The starting design was a 67-residue minibinder that laid its helix across a sheet of the target, an erythromycin esterase family protein from Streptomycetaceae, and paired one of its strands with the edge of that sheet. Nothing was measured in a lab: all structures and outcomes here were computed predictions.

Target sequence: MGPRAGLERQRLGADRDDSVSAGFTFGQGAFNALDLTDPAEPIRAFRVGPPEPGGNEETLERVSRGDYYLDMRTAPPVARDWLNVVRQTRTIGNAWPVDTEPVRLGSTYDVLIHLHRVRAADRL

Starting binder sequence: MNVDEVVFDSDGDLAKIFVFDENGNLIDSSNEFRVDRKRSAMLFAVGRFLADSGLPSSGFRIRFIRN

Structure prediction before any mutation:
Amino acid sequence: MGPRAGLERQRLGADRDDSVSAGFTFGQGAFNALDLTDPAEPIRAFRVGPPEPGGNEETLERVSRGDYYLDMRTAPPVARDWLNVVRQTRTIGNAWPVDTEPVRLGSTYDVLIHLHRVRAADRL
Amino acid sequence: MNVDEVVFDSDGDLAKIFVFDENGNLIDSSNEFRVDRKRSAMLFAVGRFLADSGLPSSGFRIRFIRN
């Protein structure tokens, strides 16, 4: 594939092939979310501590000292086997509080992004 | 609004992130920033931006454009 044809194919491939489903977890920290206990649902800062035992985040936090991602499509067999067990997961997003949810990480996402610590945006 | 799609728009080592809800509305975007031209760095940038903004909920699609 020549440079011109490669560019067009990369753009076309990037639009179709360069799209992944992503999950996101973190060990602990602060985040902004809609406060579901307030009828006005204002955005507020919330904090969670270390992961609960037995959930996905407990083990994910121990895998590496640094932040990392997992590509579920190329993970080693041992990792895939572990990821393909249903476990409670915090699944924190745009609203709080929420219960943990049962998730089979190995078959839910193409990639998983894990951060050890998060902080709320300094403006909010 | 829940995050549905995140667009990572880059040219060389300069990038911007755009966050869309399930209806296609833009709900947040980053300033331009520098990032290594490799997938791991791009993924971390997306994760950090969403965490700092309090945006991700259950899962989302990331689309990488331009490059």
């Amino acid at each position: 594939m020549g440079p011109r044809a490669g560019l067009e194919r990369q753009r076309l491939g990037a639009d179709r092939d360069d799209s992944v489903s992503a999950g996101f977890t973190f060990g602990q920290g602060a985040f902004n979310a809609l406060d579901l206990t307030d009828p006005a649902e204002p955005i507020r800062a919330f904090r969670v501590g270390p992961p609960e035992p037995g959930g996905n985040e407990e083990t994910l936090e121990r895998v590496s000292r640094g932040d990392y991602y997992l590509d579920m499509r190329t993970a080693p067999p041992v990792a895939r086997d572990w990821l393909n067990v249903v476990r409670q997961t915090r699944t924190i997003g745009n609203a709080w509080p929420v219960d943990t949810e049962p998730v089979r990480l190995g078959s839910t996402y193409d990639v998983l992004i894990h951060l050890h610590r998060v902080r709320a945006a300094d403006r909010l | 609004m829940n995050v549905d799609e995140v667009v990572f728009d880059s040219d060389g080592d300069l990038a911007k992130i755009f966050v869309f809800d399930e209806n296609g509305n833009l709900i947040d975007s980053s300033n331009e920033f520098r990032v290594d031209r490799k997938r791991s760095a791009m993924l971390f940038a997306v994760g950090r931006f969403l965490a700092d903004s309090g945006l991700p909920s259950s899962g989302f699609r990331i689309r990488f454009i331009r490059n």

Along the paired strand, the binder's Phe60, Ile62 and Phe64 made backbone hydrogen bonds with the target's Ala22, Val20 and Asp18. The helix covered a largely hydrophobic patch that included the target's Phe24, Tyr69 and Ile113. Two of its arginines, Arg39 and Arg48, formed salt bridges with the target's Asp18 and Asp67.

The first variant put phenylalanine in place of both Leu43 and Gly47 in the helix. Leu43 had rested on the target's Tyr69 and Ile113, while Gly47 grazed Phe24, Ile113 and Leu115. The pair produced weaker predicted binding than the starting design. Both rings found hydrophobic partners, but the binder shifted and lost contacts elsewhere, including the hydrogen bond from its Arg48 to the backbone of the target's Arg117. The added bulk probably kept the helix from seating as before.

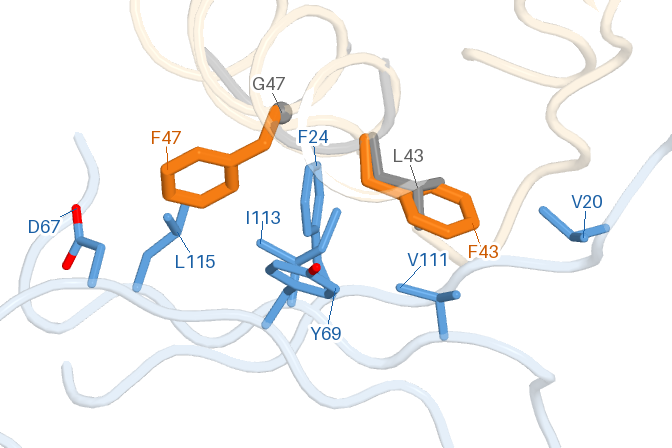
Phenylalanine in place of Leu43 and Gly47 near the target's Phe24, Tyr69 and Ile113, with the old binder laid onto the new pose, old side chains gray, new ones orange and target residues blue. Each close-up shows one of several predicted models, with close polar atoms joined by dashes; the text follows the consensus of the predictions, so the two can differ.

Next, phenylalanine in place of Gly47 was combined with isoleucine in place of Gly59, a loop residue that brushed the target's Ala22 and Tyr109. Predicted affinity was greatly reduced, and the binder could not be placed reliably. Either larger side chain might have crowded the target, or the loop might have needed glycine's flexibility.

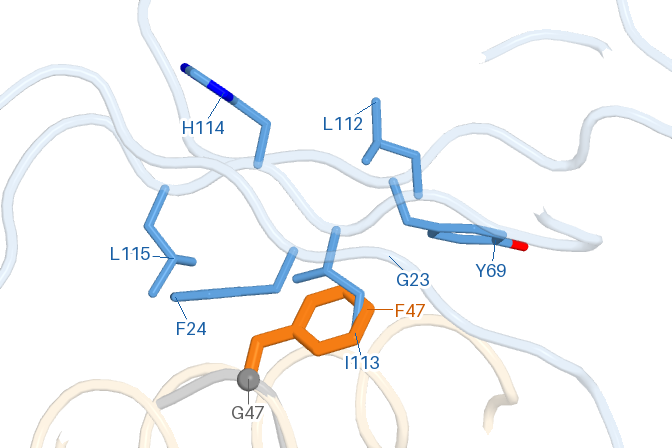
Phenylalanine in place of Gly47, laid onto the earlier design's pose beside the target's Phe24, Ile113 and Leu115.

Tryptophan in place of Phe64 enlarged a strand residue that lay against the target's Asp18. This mutation was expected to lower affinity. The tryptophan kept the backbone hydrogen bond and also reached the target's Val20, but the binder moved and its Arg39 lost the salt bridge to Asp18. The extra packing apparently did not pay for the disturbance.

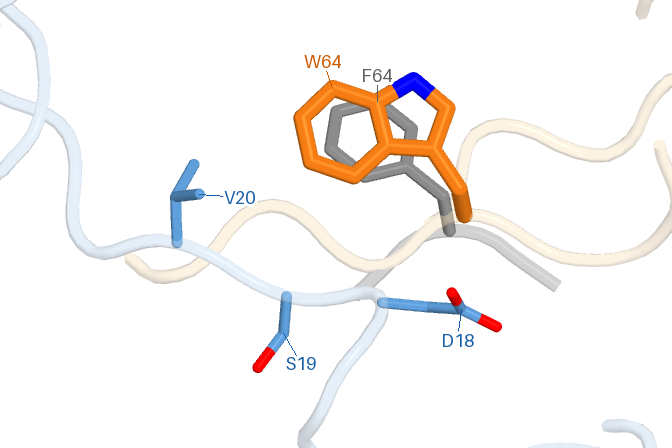
Tryptophan in place of Phe64, with the target's Asp18, Ser19 and Val20.

Back on the helix, tryptophan went in place of Ala51, whose methyl group sat against the target's Phe24 and Val118. As a result, some predicted affinity was lost, and no dependable bound arrangement emerged. A space that suited alanine was probably too small for an indole ring.

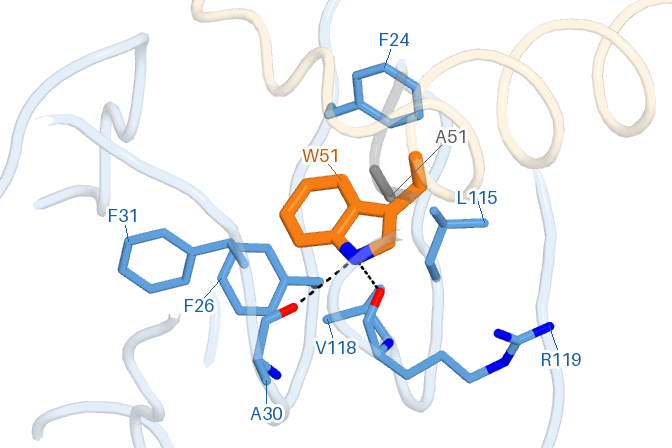
Tryptophan in place of Ala51, among the target's Phe24, Phe26, Phe31 and Val118.

Another variant carried phenylalanine in place of Arg61 and alanine in place of Asn67. Arg61 had hydrogen-bonded to the target's Ser19 and leaned on Val20, while Asn67 only skimmed Asp18. This binder was predicted to underperform the starting design. Phe61 settled on the target's Ser21, and Ala67 made no lasting contact. Losing the hydrogen bond was a plausible cause, though the two mutations were not separated.

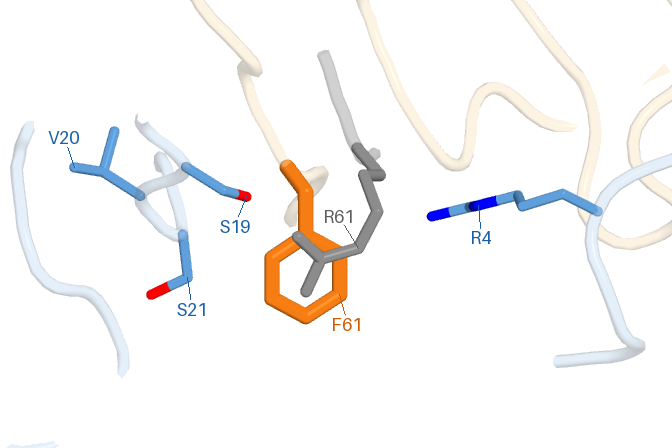
Phenylalanine in place of Arg61, near the target's Ser19, Val20 and Ser21.

Serine in place of Leu43 and methionine in place of Gly47 changed the two helix positions over the target's Ile113. Together they sharply weakened modelled affinity and left the binder's placement uncertain. Serine would remove hydrophobic packing, while methionine would add bulk where the helix ran close to the target, so either could have contributed.

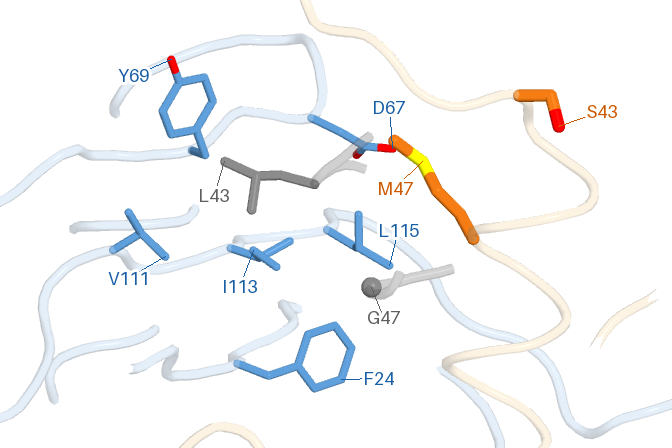
Methionine in place of Gly47 and serine in place of Leu43, laid onto the earlier design's pose by the target's Phe24, Tyr69 and Ile113.

Phenylalanine was then tried in place of Ile62, which sat in the middle of the paired strand against the target's Val20 and Ala22. It produced far weaker predicted binding, with no trustworthy structure of the complex. Both residues are hydrophobic, so shape was the likelier issue: isoleucine is compact and branched, and well suited to a strand.

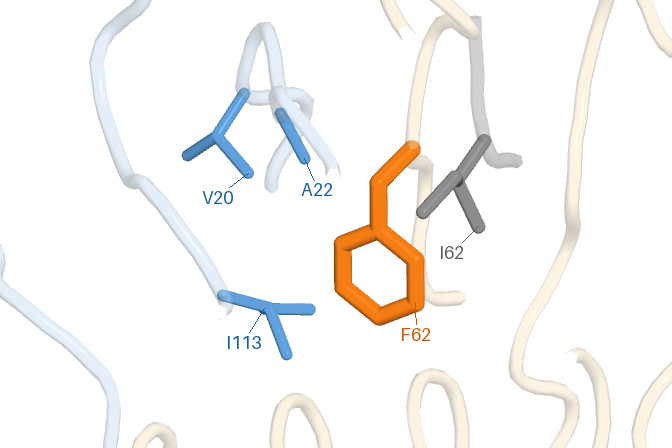
Phenylalanine in place of Ile62, with the target's Val20, Ala22 and Ile113.

Isoleucine in place of Arg48 changed the residue that linked the helix to the target's Asp67 and the backbone of Arg117. Computed affinity fell steeply, and the binder found no convincing position. Isoleucine's side chain can form neither a salt bridge nor a hydrogen bond, which suggested that these polar links anchored the helix.

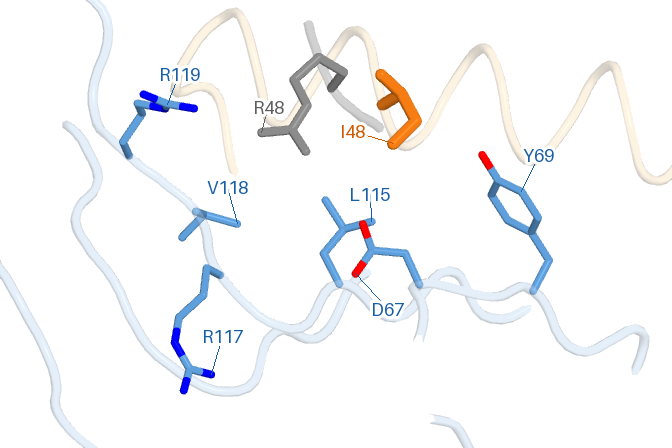
Isoleucine in place of Arg48, near the target's Asp67 and Arg117.

Glutamate in place of Phe44 came with leucine in place of Phe64. Phe44 had covered the target's Asp67, Tyr68 and Tyr69, and Phe64 had met Asp18. The combination was expected to lower affinity. Leu64 preserved the old contacts, but Glu44 held none steadily, and a shift brought the binder's Arg39 near the target's similarly charged Arg73. A carboxylate was probably a poor neighbour for Asp67, although the leucine may have shared the blame.

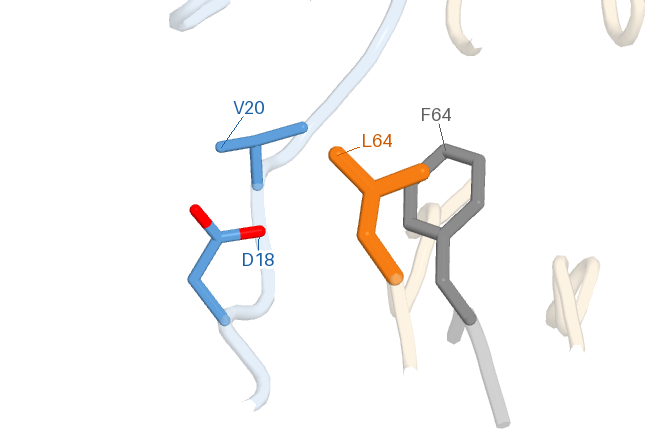
Leucine in place of Phe64, beside the target's Asp18 and Val20.

The next variant had asparagine in place of Leu43, over the target's Tyr69 and Ile113, and lysine in place of Arg61, beside Ser19 and Val20. The result was a loss of predicted affinity. Asn43 made only glancing contact with the hydrophobic patch, and Lys61 touched Ser19 without a hydrogen bond. Those losses seemed to outweigh a new contact between the binder's Phe18 and the target's Leu7.

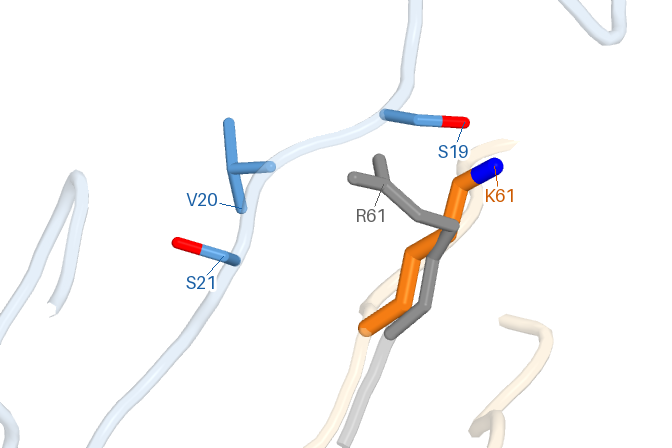
Lysine in place of Arg61, with the target's Ser19, Val20 and Ser21.

Still on the starting design, tyrosine went in place of Phe18, which had no stable target contact, and leucine in place of Phe44, which lay on the target's Asp67, Tyr68 and Tyr69. This binder was predicted to outbind the start by a wide margin and became the best design so far, so both mutations were carried forward. Tyr18 just reached the target's Glu8, while Leu44 kept Asp67 and Tyr68 but let go of Tyr69. A smaller hydrophobic residue may have fitted more comfortably, but these modest changes did not explain the size of the gain, and neither mutation could be credited alone.

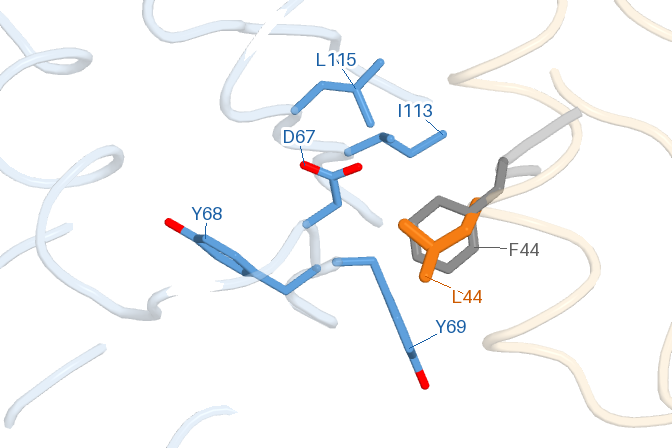
Leucine in place of Phe44, by the target's Asp67, Tyr68 and Tyr69.

On that new background came arginine in place of Glu22, which lightly touched the target's Arg9, and leucine in place of Arg61, still hydrogen-bonded to Ser19. The pair left predicted affinity about as it was and was not kept. Arg22 had no regular partner, while Leu61 lay against the target's Arg11 and Ser19. New packing may have offset the missing hydrogen bond, so arginine did not appear indispensable here.

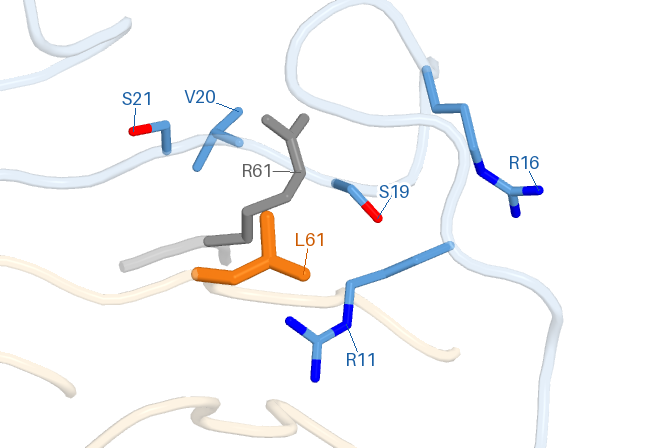
Leucine in place of Arg61, near the target's Arg11 and Ser19.

Glutamate in place of Asp9 lengthened a strand residue that had no persistent contact with the target. It produced essentially unaltered predicted binding, and the aspartate stayed. Glu9 found no steady partner either, as might be expected when the charge is conserved away from the main contacts.

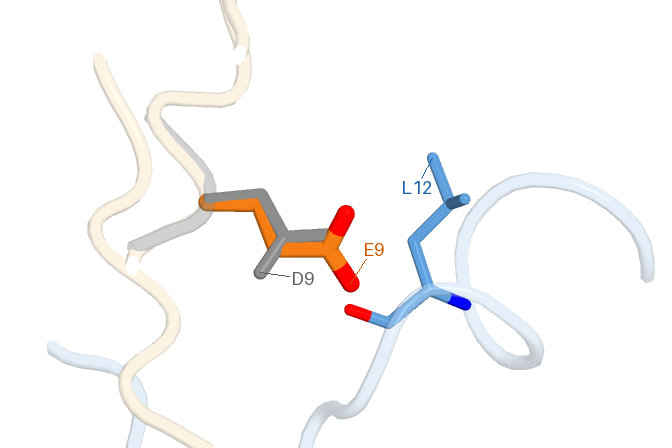
Glutamate in place of Asp9, with the target's Leu12.

Asparagine was then put in place of Gly47, which still grazed the target's Phe24, Ile113 and Leu115. Predicted affinity was far below that of the best design so far, and the complex could not be modelled with confidence. This single mutation isolated position 47. Together with the phenylalanine and methionine variants, it suggested that there was little room for a side chain, whether polar or hydrophobic.

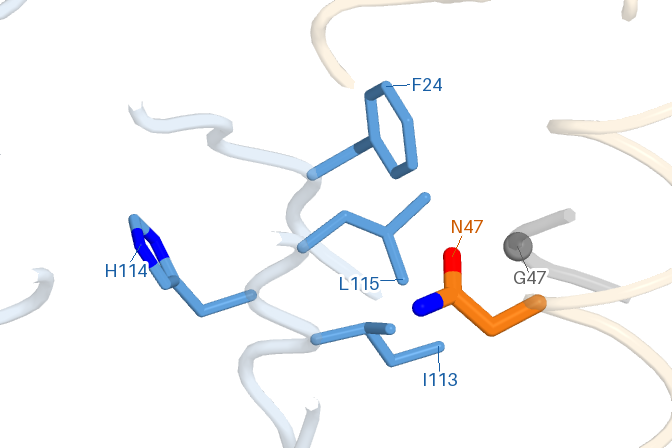
Asparagine in place of Gly47, facing the target's Phe24, Ile113 and Leu115.

Alanine in place of Arg39 and tyrosine in place of Phe64 altered two partners of the target's Asp18, held by a salt bridge and a backbone hydrogen bond respectively. The mutations were expected to lower affinity greatly. The binder shifted and both links disappeared, leaving Ala39 in faint contact with the target's Tyr69 and Tyr64 hardly meeting Asp18. Releasing Asp18 probably mattered, though packing on the target's Leu12 was lost too.

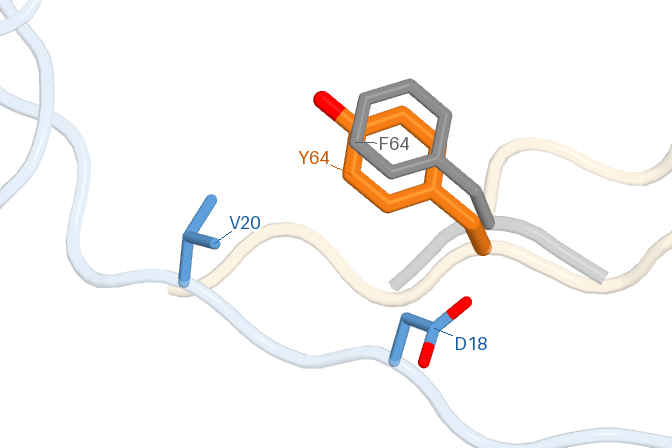
Tyrosine in place of Phe64, next to the target's Asp18 and Val20.

Leucine in place of Ser40 enlarged a helix residue that rested on the target's Tyr69. Much predicted affinity was lost as a result. Leu40 reached both Tyr68 and Tyr69, while the binder's Arg63 came off the target's Ser19. The contacts did not account for so large a drop, though crowding beneath the helix was one possibility.

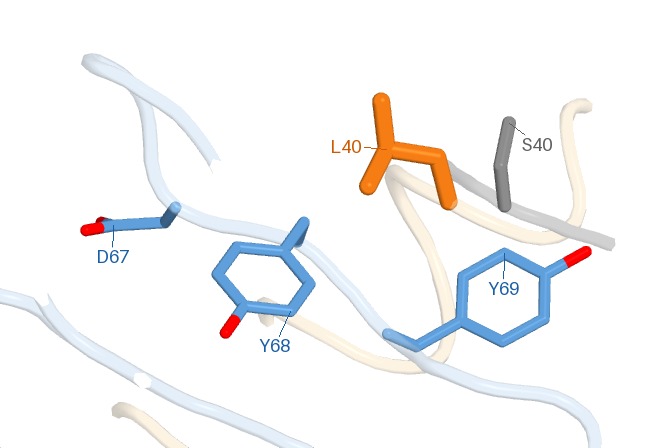
Leucine in place of Ser40, with the target's Asp67, Tyr68 and Tyr69.

Serine in place of Gly54 changed a loop residue with no consistent target contact. This binder was predicted to outbind the best design so far, and the mutation was kept. Ser54 did not engage the target either, but the binder repositioned, bringing its Arg63 against the target's Arg11 and taking its Val7, Phe20 and Ile65 off the target's Leu12. Serine may have acted indirectly by restricting the loop's shape.

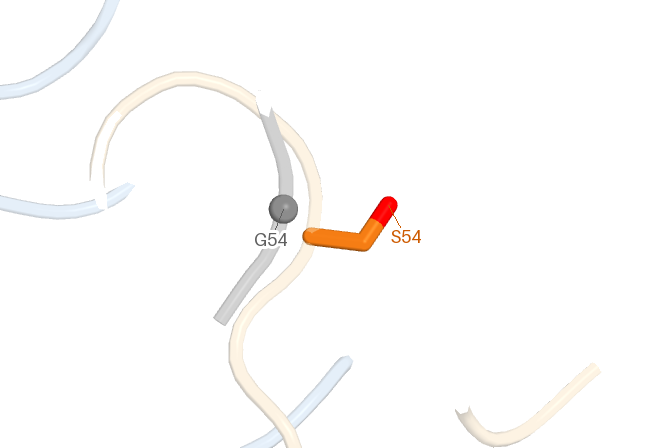
Serine in place of Gly54, with no target residue close enough to be drawn.

Glutamine in place of Arg39 was then paired with aspartate in place of Phe60. By now Arg39 lay on the target's Tyr69, while Phe60 covered Ala22 and Gly23 and shared a backbone hydrogen bond with Ala22. The pair severely weakened predicted affinity, and no reliable placement was found. Putting a charge where an aromatic ring had packed was a likely cost, but the glutamine could also have contributed.

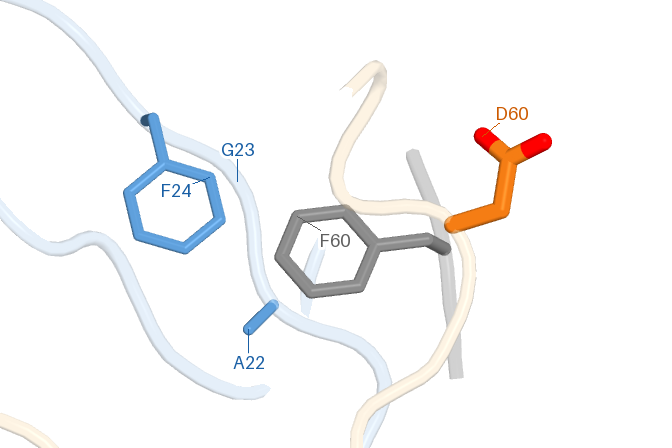
Aspartate in place of Phe60, beside the target's Ala22, Gly23 and Phe24.

The best design overall carried tyrosine in place of Phe18, leucine in place of Phe44 and serine in place of Gly54. It was predicted to bind far better than the start, with a confidently modelled interface.

Final binder sequence: MNVDEVVFDSDGDLAKIYVFDENGNLIDSSNEFRVDRKRSAMLLAVGRFLADSSLPSSGFRIRFIRN

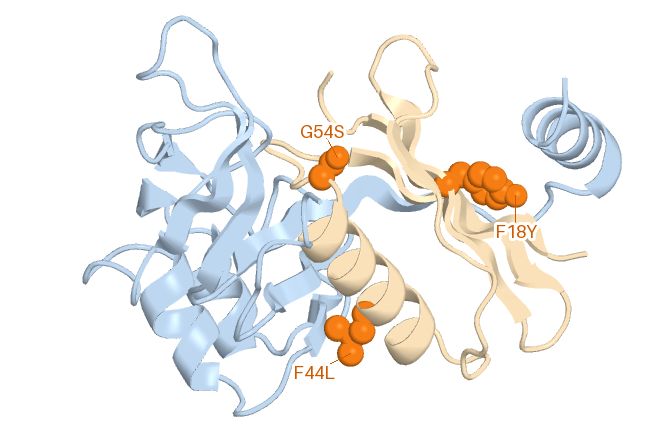
The whole final complex, with the target pale blue, the binder pale orange and the side chains that differ from the start as orange spheres.

Against this target, the predictions favored a closely seated helix with small residues at binder positions 40, 47 and 51, especially glycine at 47. They favored medium-sized hydrophobic side chains beside them, with Leu43 on the target's Tyr69, Val111 and Ile113 and Leu44 on Asp67 and Tyr68, although both positions were only changed in paired mutations. The binder's Arg48 supplied the apparent polar anchor to the target's Asp67 and Arg117, and both variants that replaced Arg39 fared poorly, each with a second mutation.

Along the sheet edge, the predictions favored backbone pairing through the binder's Phe60 and Ile62, with a hydrophobic ring at the first and a compact, branched side chain at the second. Position 61 looked more tolerant, and no variant that replaced Phe64 helped. Serine was preferred at 54, in a loop whose Leu55 ended up against the target's Phe24, Phe26 and Phe31, while the binder's Tyr18 and Phe20 met the target's Leu7. The changes to avoid, by these predictions, were extra bulk under the helix or at position 62, polar or charged replacements for the hydrophobic contacts, and the loss of Arg48.